# Tuning an antibody Fv against an Aliivibrio HPt domain

This site on an HPt domain-containing protein from Aliivibrio posed a mixed chemical problem. Its helices and loops placed methionines, leucines and aromatic rings beside acidic side chains and glycines, so a binder had to cover greasy surface without stranding polar groups away from water. All structures and binding effects described here were computed, not measured.

Target sequence: MINIEMLDDMFGGDKEITQQLFELYLEENATTGDIILTQYESNDLSALFHTSHTLSGALGNLCEMDILPKIKEIEAAAKTENTPNKETIDTVIEGLNKIKEQMRNHLSS

Starting Fv: VH: QLQLQESGPGLVKPSETLTLTCTVSGGSSDIIGSLYVWIRQPPGKGLEWIGHILATGITSYNPSLKSRVTVSVDTSKNQFSLKLNSVAATDTALYYCARKWKNPNGQLSEIWGQGTLVTVSS VL: QSALTQPASVSGSPGQSITISCTGTSSDVRRLDYVSWYQQHPGKAPELMIYKVSKRPSGVSDRFSGSKSGNTASLTISGLQAEDEADYYCSSYASGSVRVFGGGTKLTVL

The two are predicted to dock like this:
């Protein structure tokens, strides 16, 4: 889940910046969870490294703190050509779906 | 430790373009979210916010300057830049760059460079 | 003219407490929920002392505290020391993602 209070601390409560950040994230990452699952199931560790690395940067820019460590675990495993833990993959996919739902609800309110 | 250093010309002629670069060095890899900021201070006067940019490219500018100002960031070089067009004597100031971010413990941090004096003169 | 008004100067004696005010003068800056305070010694860059009204960054003495009431934010320095002599600026956000600084307050320690 994105911590809205942390974003507000960074940007002085500016709702327009938060909206722009969420719109940009969803434009680039609305399907990233599905992509990660496909890459994991096909054991495409090179692609999984690239996807998790890019996603780590995107969530870092949003001050995300809950699933970011798990994404970095996936990235580190894939970087050394090791298959990540399935539990870690499932946690990340669930978290990405919750973040996507949170952002869409915020943008429609 | 994290350091910011402004670089650019100290003297610019009226009507020309001022370009400054801020280089970010050191610091922790555990930094979350970053806001890159430009501020200036005319000699003997107070602080004036110029604008900021996020790593995503999202910007905000001081309304009094926005027609003349552009801020950019290159995260691969750990640099961000200020371009101010059509300078006049009133743009003479000490120019600061700053970085604002969240640490993993949720604490806000902000570090400023030492500043670089820019004089607009014929 | 700044939309955040500060007194031009304040003074105090060592060991005393002093308060510096910062008042929002337009509807854009009246809320003051994200006020920051900066200390600037002569010839040095400003340093963040307080953010989000009352929070201290790591390394800032607990002699520095912040509060707000209505349109006015306050920085209080207790146990005043000679090294507290500096210029102090408040900052807040106005609508449209615009950051505003107050005009600054010179603190003299007598």
């Amino acid at each position: 889940m994105i911590n809205i209070e942390m974003l507000d601390d960074m940007f002085g409560g500016d709702k327009e910046i938060t909206q722009q950040l969420f719109e940009l994230y969803l434009e680039e990452n609305a399907t990233t969870g599905d992509i990660i699952l496909t890459q994991y199931e096909s054991n495409d560790l090179s692609a999984l490294f690239h996807t998790s690395h890019t996603l780590s940067g995107a969530l870092g820019n949003l001050c995300e703190m809950d699933i970011l460590p798990k994404i970095k675990e996936i990235e580190a495993a894939a970087k050394t050509e090791n298959t990540p833990n399935k539990e870690t993959i499932d946690t990340v996919i669930e978290g990405l779906n919750k973040i996507k739902e949170q952002m869409r609800n915020h943008l429609s309110s | 430790q994290l350091q910011l250093q402004e670089s650019g010309p100290g003297l610019v002629k009226p009507s020309e373009t001022l370009t400054l670069t801020c280089t970010v060095s050191g610091g922790s890899s555990d930094i979350i979210g970053s806001l890159y900021v430009w501020i200036r201070q005319p000699p003997g006067k107070g602080l004036e916010w110029i604008g900021h940019i996020l790593a995503t490219g999202i910007t905000s500018y001081n309304p009094s300057l926005k027609s003349r100002v552009t801020v950019s960031v290159d995260t691969s070089k750990n640099q961000f830049s200020l371009k101010l067009n059509s300078v006049a004597a009133t743009d003479t100031a000490l120019y600061y760059c700053a970085r604002k971010w969240k640490n993993p413990n949720g604490q806000l941090s902000e570090i400023w460079g030492q500043g670089t004096l820019v004089t607009v003169s014929s | 003219q700044s939309a955040l008004t500060q007194p031009a100067s304040v003074s105090g004696s060592p060991g005393q407490s002093i308060t510096i005010s910062c008042t929002g003068t337009s509807s854009d800056v009246r809320r003051l929920d994200y006020v920051s305070w900066y200390q600037q010694h002569p010839g040095k860059a400003p340093e963040l002392m307080i953010y989000k009204v009352s929070k201290r960054p790591s390394g800032v003495s607990d002699r520095f505290s912040g509060s707000k009431s209505g349109n006015t934010a306050s920085l209080t320095i207790s146990g005043l020391q000679a090294e507290d002599e500096a210029d102090y600026y408040c900052s807040s956000y106005a609508s449209g993602s615009v950051r505003v600084f107050g005009g600054g307050t010179k603190l003299t320690v007598l």

Binder residues carry H: or L: for the heavy or light chain, and target residues have no prefix. Numbering runs sequentially along each chain, following no antibody scheme.

## Trial 1: H:Gly106Lys

H:Gly106Lys ranked worse than the starting design. The CDR-H3 glycine had only grazed Met6 and Met65, and the lysine variant could not be placed reliably, leaving the cause unclear.

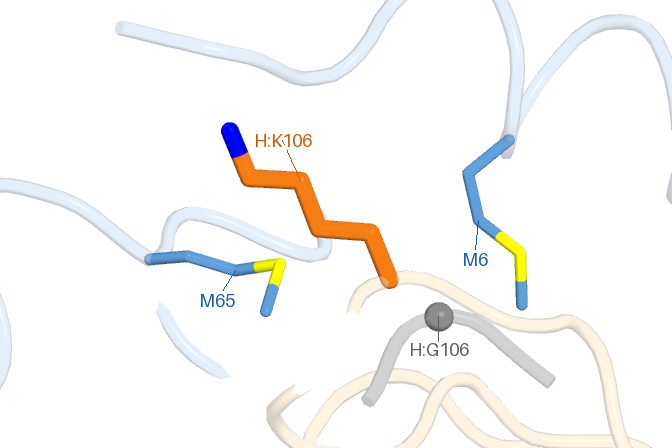
H:Gly106Lys near Met6 and Met65, with the old residue in gray, the new one in orange and target residues in blue. Throughout, dashed lines are the polar contacts of just the one model drawn; the text counts only contacts that most of the models share.

## Trial 2: H:Ile58Ser

Predicted affinity was far lower with H:Ile58Ser. The CDR-H2 isoleucine had rested against Gln20 and Leu21, whereas serine yielded no dependable model. A small polar group probably could not replace that hydrophobic cover.

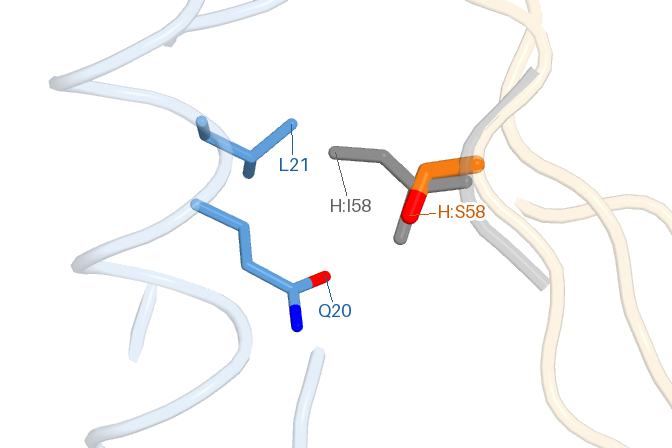
H:Ile58Ser beside Gln20 and Leu21.

## Trial 3: L:Gly96Ser

L:Gly96Ser underperformed in silico. The CDR-L3 glycine had brushed Asp14, and serine added only a glancing approach to Glu16. Elsewhere, H:Lys102 lost its packing against Asp9, which may account for the decline.

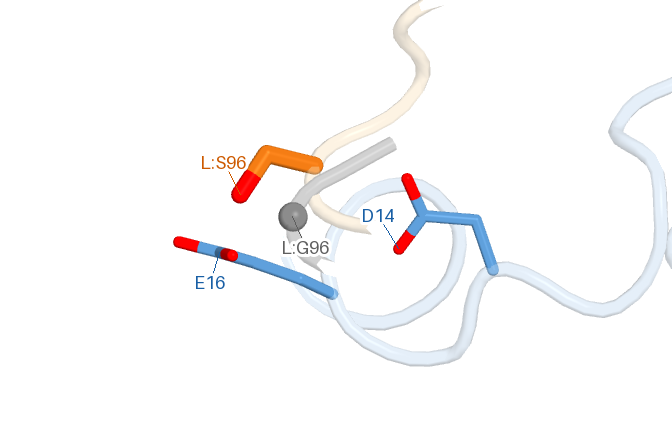
L:Gly96Ser with Asp14 and Glu16.

## Trial 4: L:Ser97Val

L:Ser97Val was predicted to be severely damaging. This CDR-L3 serine had hydrogen-bonded to Asp14 through both backbone and side chain. Valine removed the hydroxyl and added branched bulk that perhaps crowded the target loop, but its placement was too uncertain to tell.

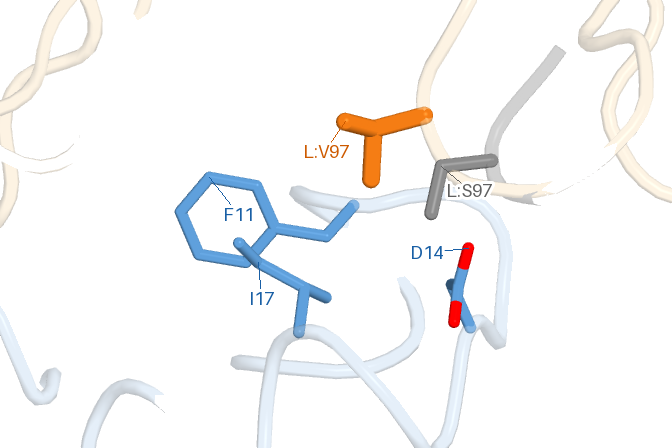
L:Ser97Val among Phe11, Asp14 and Ile17.

## Trial 5: H:Thr56Asp

H:Thr56Asp ranked far worse, leaving the starting design as the current lead. The CDR-H2 threonine had contacted Leu24 and Asn61; aspartate gave no trustworthy binding geometry. Burying a carboxylate beside leucine would probably be costly.

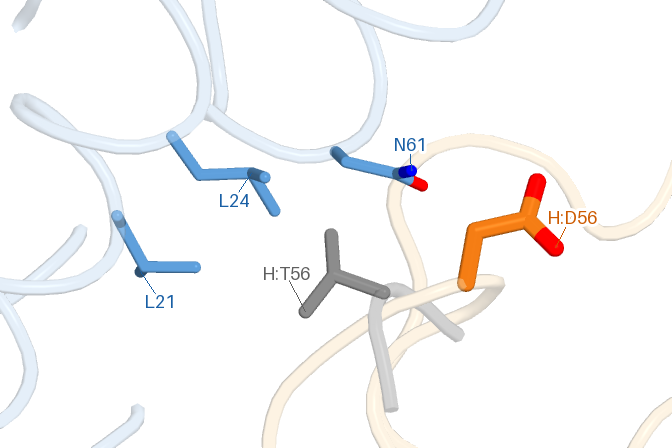
H:Thr56Asp near Leu21, Leu24 and Asn61.

## Trial 6: H:Ile32Tyr

H:Ile32Tyr ranked far better and became the current lead. In CDR-H1, isoleucine had covered Cys63 and Met65. Tyrosine kept both and reached Glu64 and Leu68, suggesting that its broad ring bridged the loop and neighbouring helix.

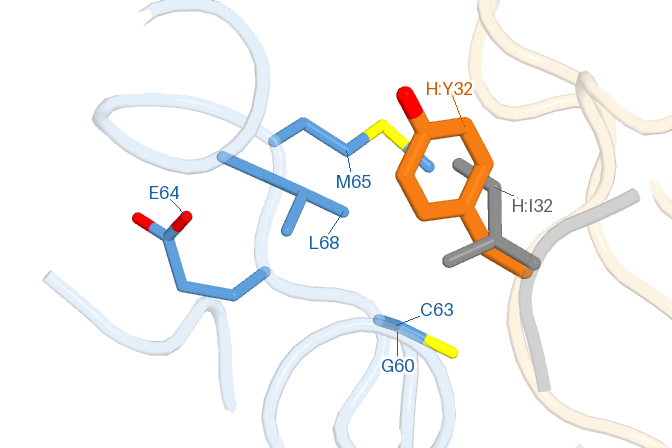
H:Ile32Tyr with Cys63, Glu64, Met65 and Leu68.

## Trial 7: H:Leu54Ile

H:Leu54Ile was predicted to impair binding. Both isomers touched Phe11 and Leu21 from CDR-H2, but contacts shifted elsewhere. Hydrogen bonds formed from L:Tyr93 to the Met10 backbone and from the L:Gly96 backbone to Asp14. Meanwhile, H:Thr56 left Leu21, H:Lys102 left Cys63, and L:Ser97 lost a hydrogen bond to Asp14. Moving the branch point apparently made a poor trade overall.

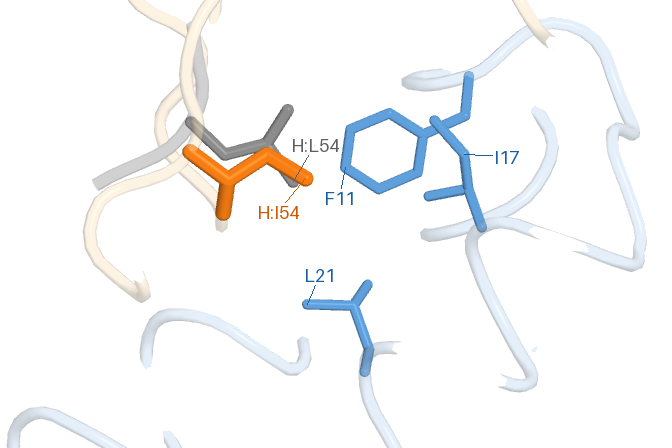
H:Leu54Ile beside Phe11, Ile17 and Leu21.

## Trial 8: H:Asn103Val

H:Asn103Val ranked about level with the current lead and was not retained. Either side chain merely skimmed Met65, consistent with a peripheral CDR-H3 position.

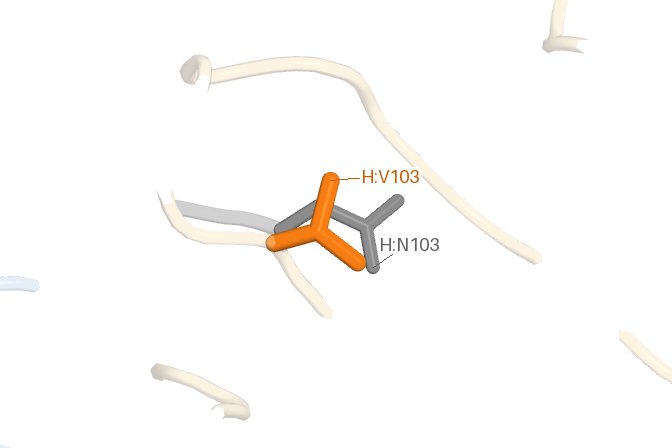
H:Asn103Val, with no target residue near enough to draw.

## Trial 9: H:Tyr32Met

With H:Tyr32Met, predicted affinity was much lower. Methionine gave up the ring's contacts with Cys63, Glu64, Met65 and Leu68 and settled against Asn61, while H:Thr56 lost Leu21. A flexible chain seemed unable to hold the same patch.

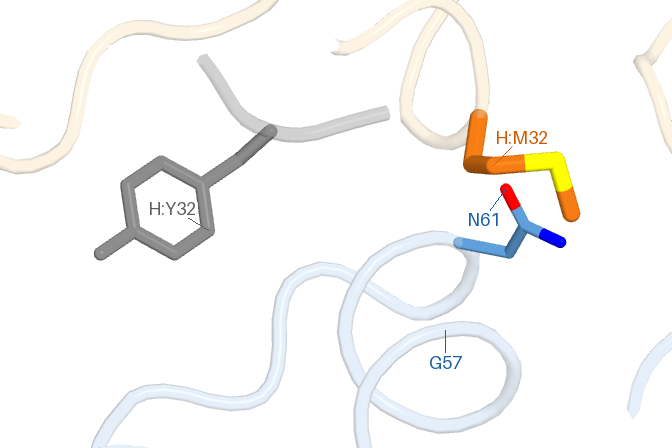
H:Tyr32Met near Gly57 and Asn61, with the old binder superimposed on the new pose.

## Trial 10: H:Tyr32Leu

H:Tyr32Leu ranked worse, so tyrosine stayed. Leucine kept Cys63 and Met65 but, like the original isoleucine, missed Glu64 and Leu68. H:Thr56 again lost Leu21. Hydrophobicity without the ring's reach appeared insufficient.

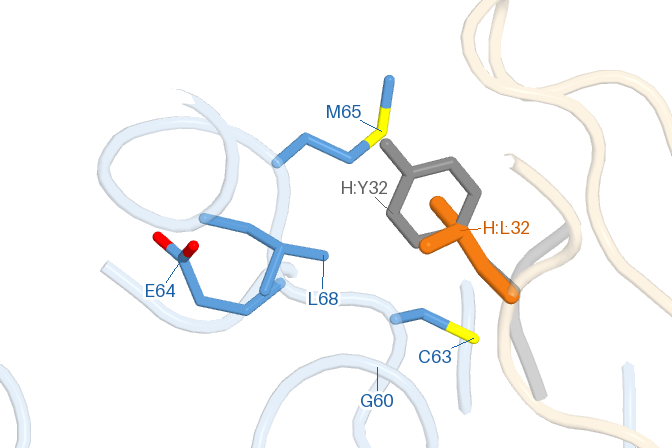
H:Tyr32Leu with Cys63, Glu64, Met65 and Leu68.

## Trial 11: H:Thr56Phe

H:Thr56Phe outperformed the current lead in silico and was carried forward. Threonine had by then lain against Leu21 and Leu24; phenylalanine added Tyr25, Ala58 and Leu62, plausibly filling a hydrophobic recess between helices.

The surroundings adjusted too. H:Leu35 exchanged Phe11 for Met10, H:Ala55 gained Asn61, and H:Ile58 gained Leu24, while H:Leu54 lost Phe11 and H:Lys102 lost Cys63.

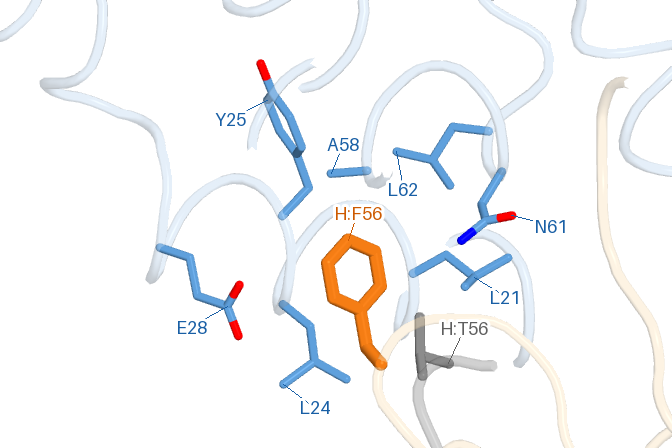
H:Thr56Phe among Leu21, Leu24, Tyr25, Ala58 and Leu62.

## Trial 12: H:Gly33Thr

H:Gly33Thr was predicted to impair binding sharply. The CDR-H1 glycine had made a main-chain hydrogen bond with the Gly60 backbone, and no convincing complex emerged with threonine. Such a close approach probably left little room for a branched side chain.

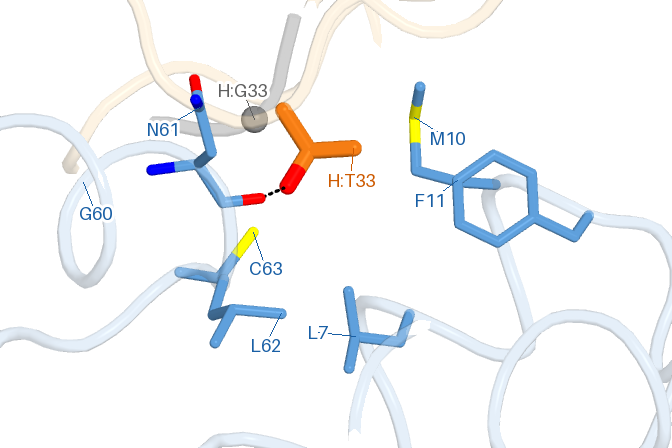
H:Gly33Thr with Met10, Phe11, Gly60, Asn61 and nearby target residues.

## Trial 13: H:Ala55Asn

Predicted affinity was lower for H:Ala55Asn. Asparagine preserved the CDR-H2 alanine's contact with Asn61, hydrogen-bonded to that residue's backbone and reached Leu21. However, H:Phe56 lost Ala58 and H:Leu108 lost Met10. The new bond may not have repaid the disturbed packing and the cost of desolvating an amide.

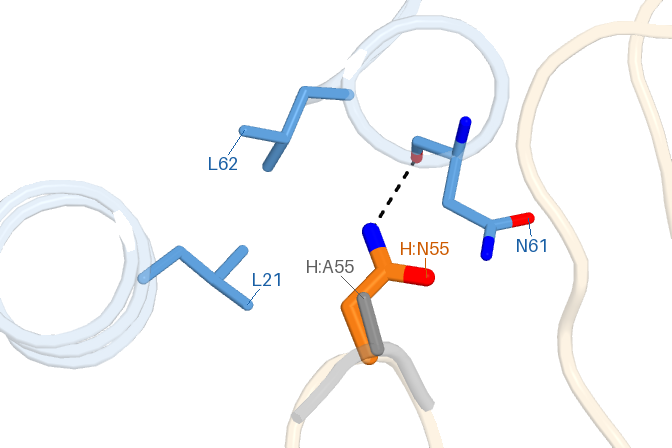
H:Ala55Asn beside Leu21, Asn61 and Leu62.

## Trial 14: L:Ser97Ala

L:Ser97Ala was predicted to be tolerated, with no clear gain, and serine remained. In the current lead, serine lay against Phe11 and hydrogen-bonded to its backbone; alanine kept only the packing. The hydroxyl thus looked dispensable, hinting that valine's problem had been bulk, although that substitution was made in an earlier design with different contacts.

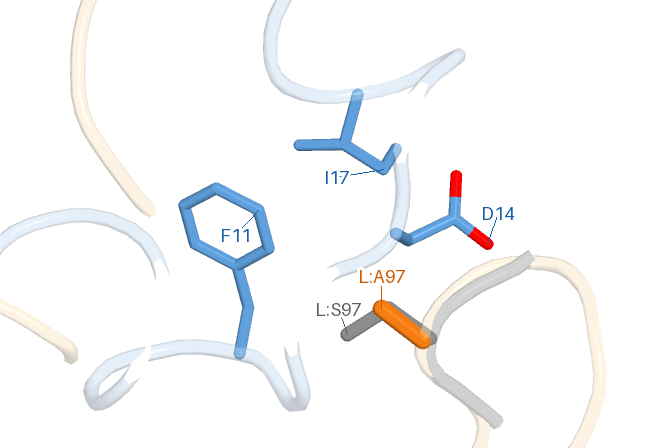
L:Ser97Ala near Phe11, Asp14 and Ile17.

## Trial 15: H:Asn103Asp

H:Asn103Asp left predicted affinity essentially unchanged and was not adopted. Amide and carboxylate alike made only marginal contact with Met6, so the added charge probably stayed solvated.

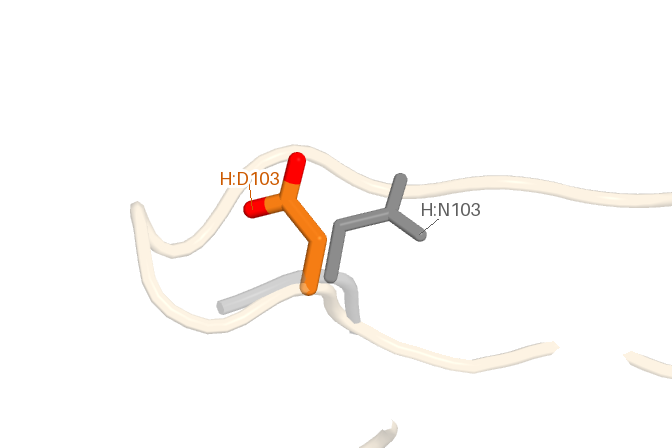
H:Asn103Asp, with no target residue within drawing range.

## Trial 16: L:Tyr34Trp

L:Tyr34Trp ranked about the same, and tyrosine was kept. Both rings lay over Asp9, Gly12 and Gly13 from CDR-L1. Tryptophan added a hydrogen bond to Asp9 without evident benefit, suggesting that either flat face served this glycine-rich turn.

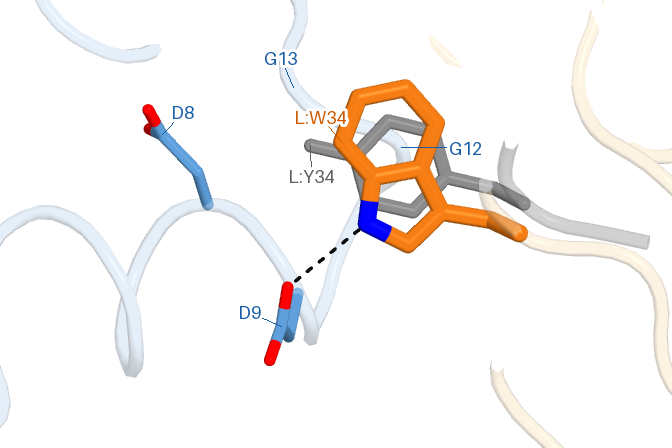
L:Tyr34Trp with Asp8, Asp9, Gly12 and Gly13.

## The resulting design

The best design was H:Ile32Tyr + H:Thr56Phe. It ranked far better than the start, and its interface was predicted with confidence.

Final Fv: VH: QLQLQESGPGLVKPSETLTLTCTVSGGSSDIYGSLYVWIRQPPGKGLEWIGHILAFGITSYNPSLKSRVTVSVDTSKNQFSLKLNSVAATDTALYYCARKWKNPNGQLSEIWGQGTLVTVSS VL: QSALTQPASVSGSPGQSITISCTGTSSDVRRLDYVSWYQQHPGKAPELMIYKVSKRPSGVSDRFSGSKSGNTASLTISGLQAEDEADYYCSSYASGSVRVFGGGTKLTVL

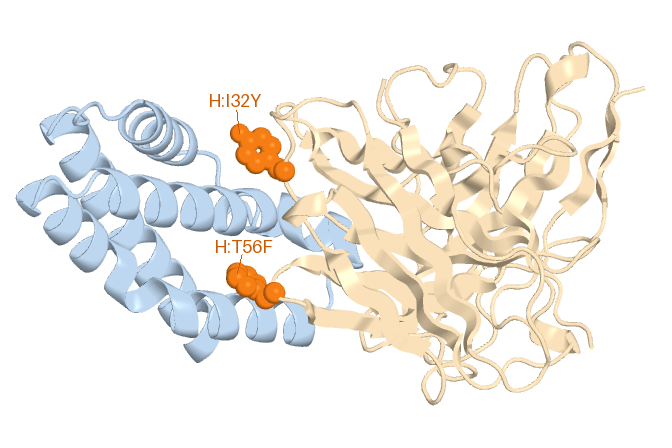
The whole final complex, with the target in pale blue, the binder in pale orange and the side chains from H:Ile32Tyr + H:Thr56Phe as orange spheres.

## What this target wants from a binder

The predictions favored aromatic rings at two heavy-chain positions: H:Tyr32 across Met6, Cys63, Glu64, Met65 and Leu68, and H:Phe56 in the hydrophobic patch around Leu21, Leu24 and Leu62. Around them, they favored aliphatic packing from H:Leu54 and H:Ile58, a small H:Ala55, and H:Gly33 for the backbone bond to Gly60.

Lysines supplied polar contacts in the model, with H:Lys102 forming a salt bridge to Asp9, L:Lys52 pairing with Glu5 and Asp9, and H:Lys100 hydrogen-bonding to the Met10 backbone, though none was varied. Along the target's Phe11 to Asp14 stretch, the predictions accepted either ring tried at L:Tyr34 and preferred glycine at L:Gly96 and serine or alanine at L:Ser97. H:Asn103 tolerated both replacements.

The predictions disfavored aliphatic replacements for H:Tyr32, small polar or acidic side chains against the leucine patch, altered branching at H:Leu54, and added bulk at H:Gly33, H:Ala55, H:Gly106, L:Gly96 or L:Ser97. Extra hydrogen bonds did not by themselves raise predicted affinity; the gains came with broader aromatic packing.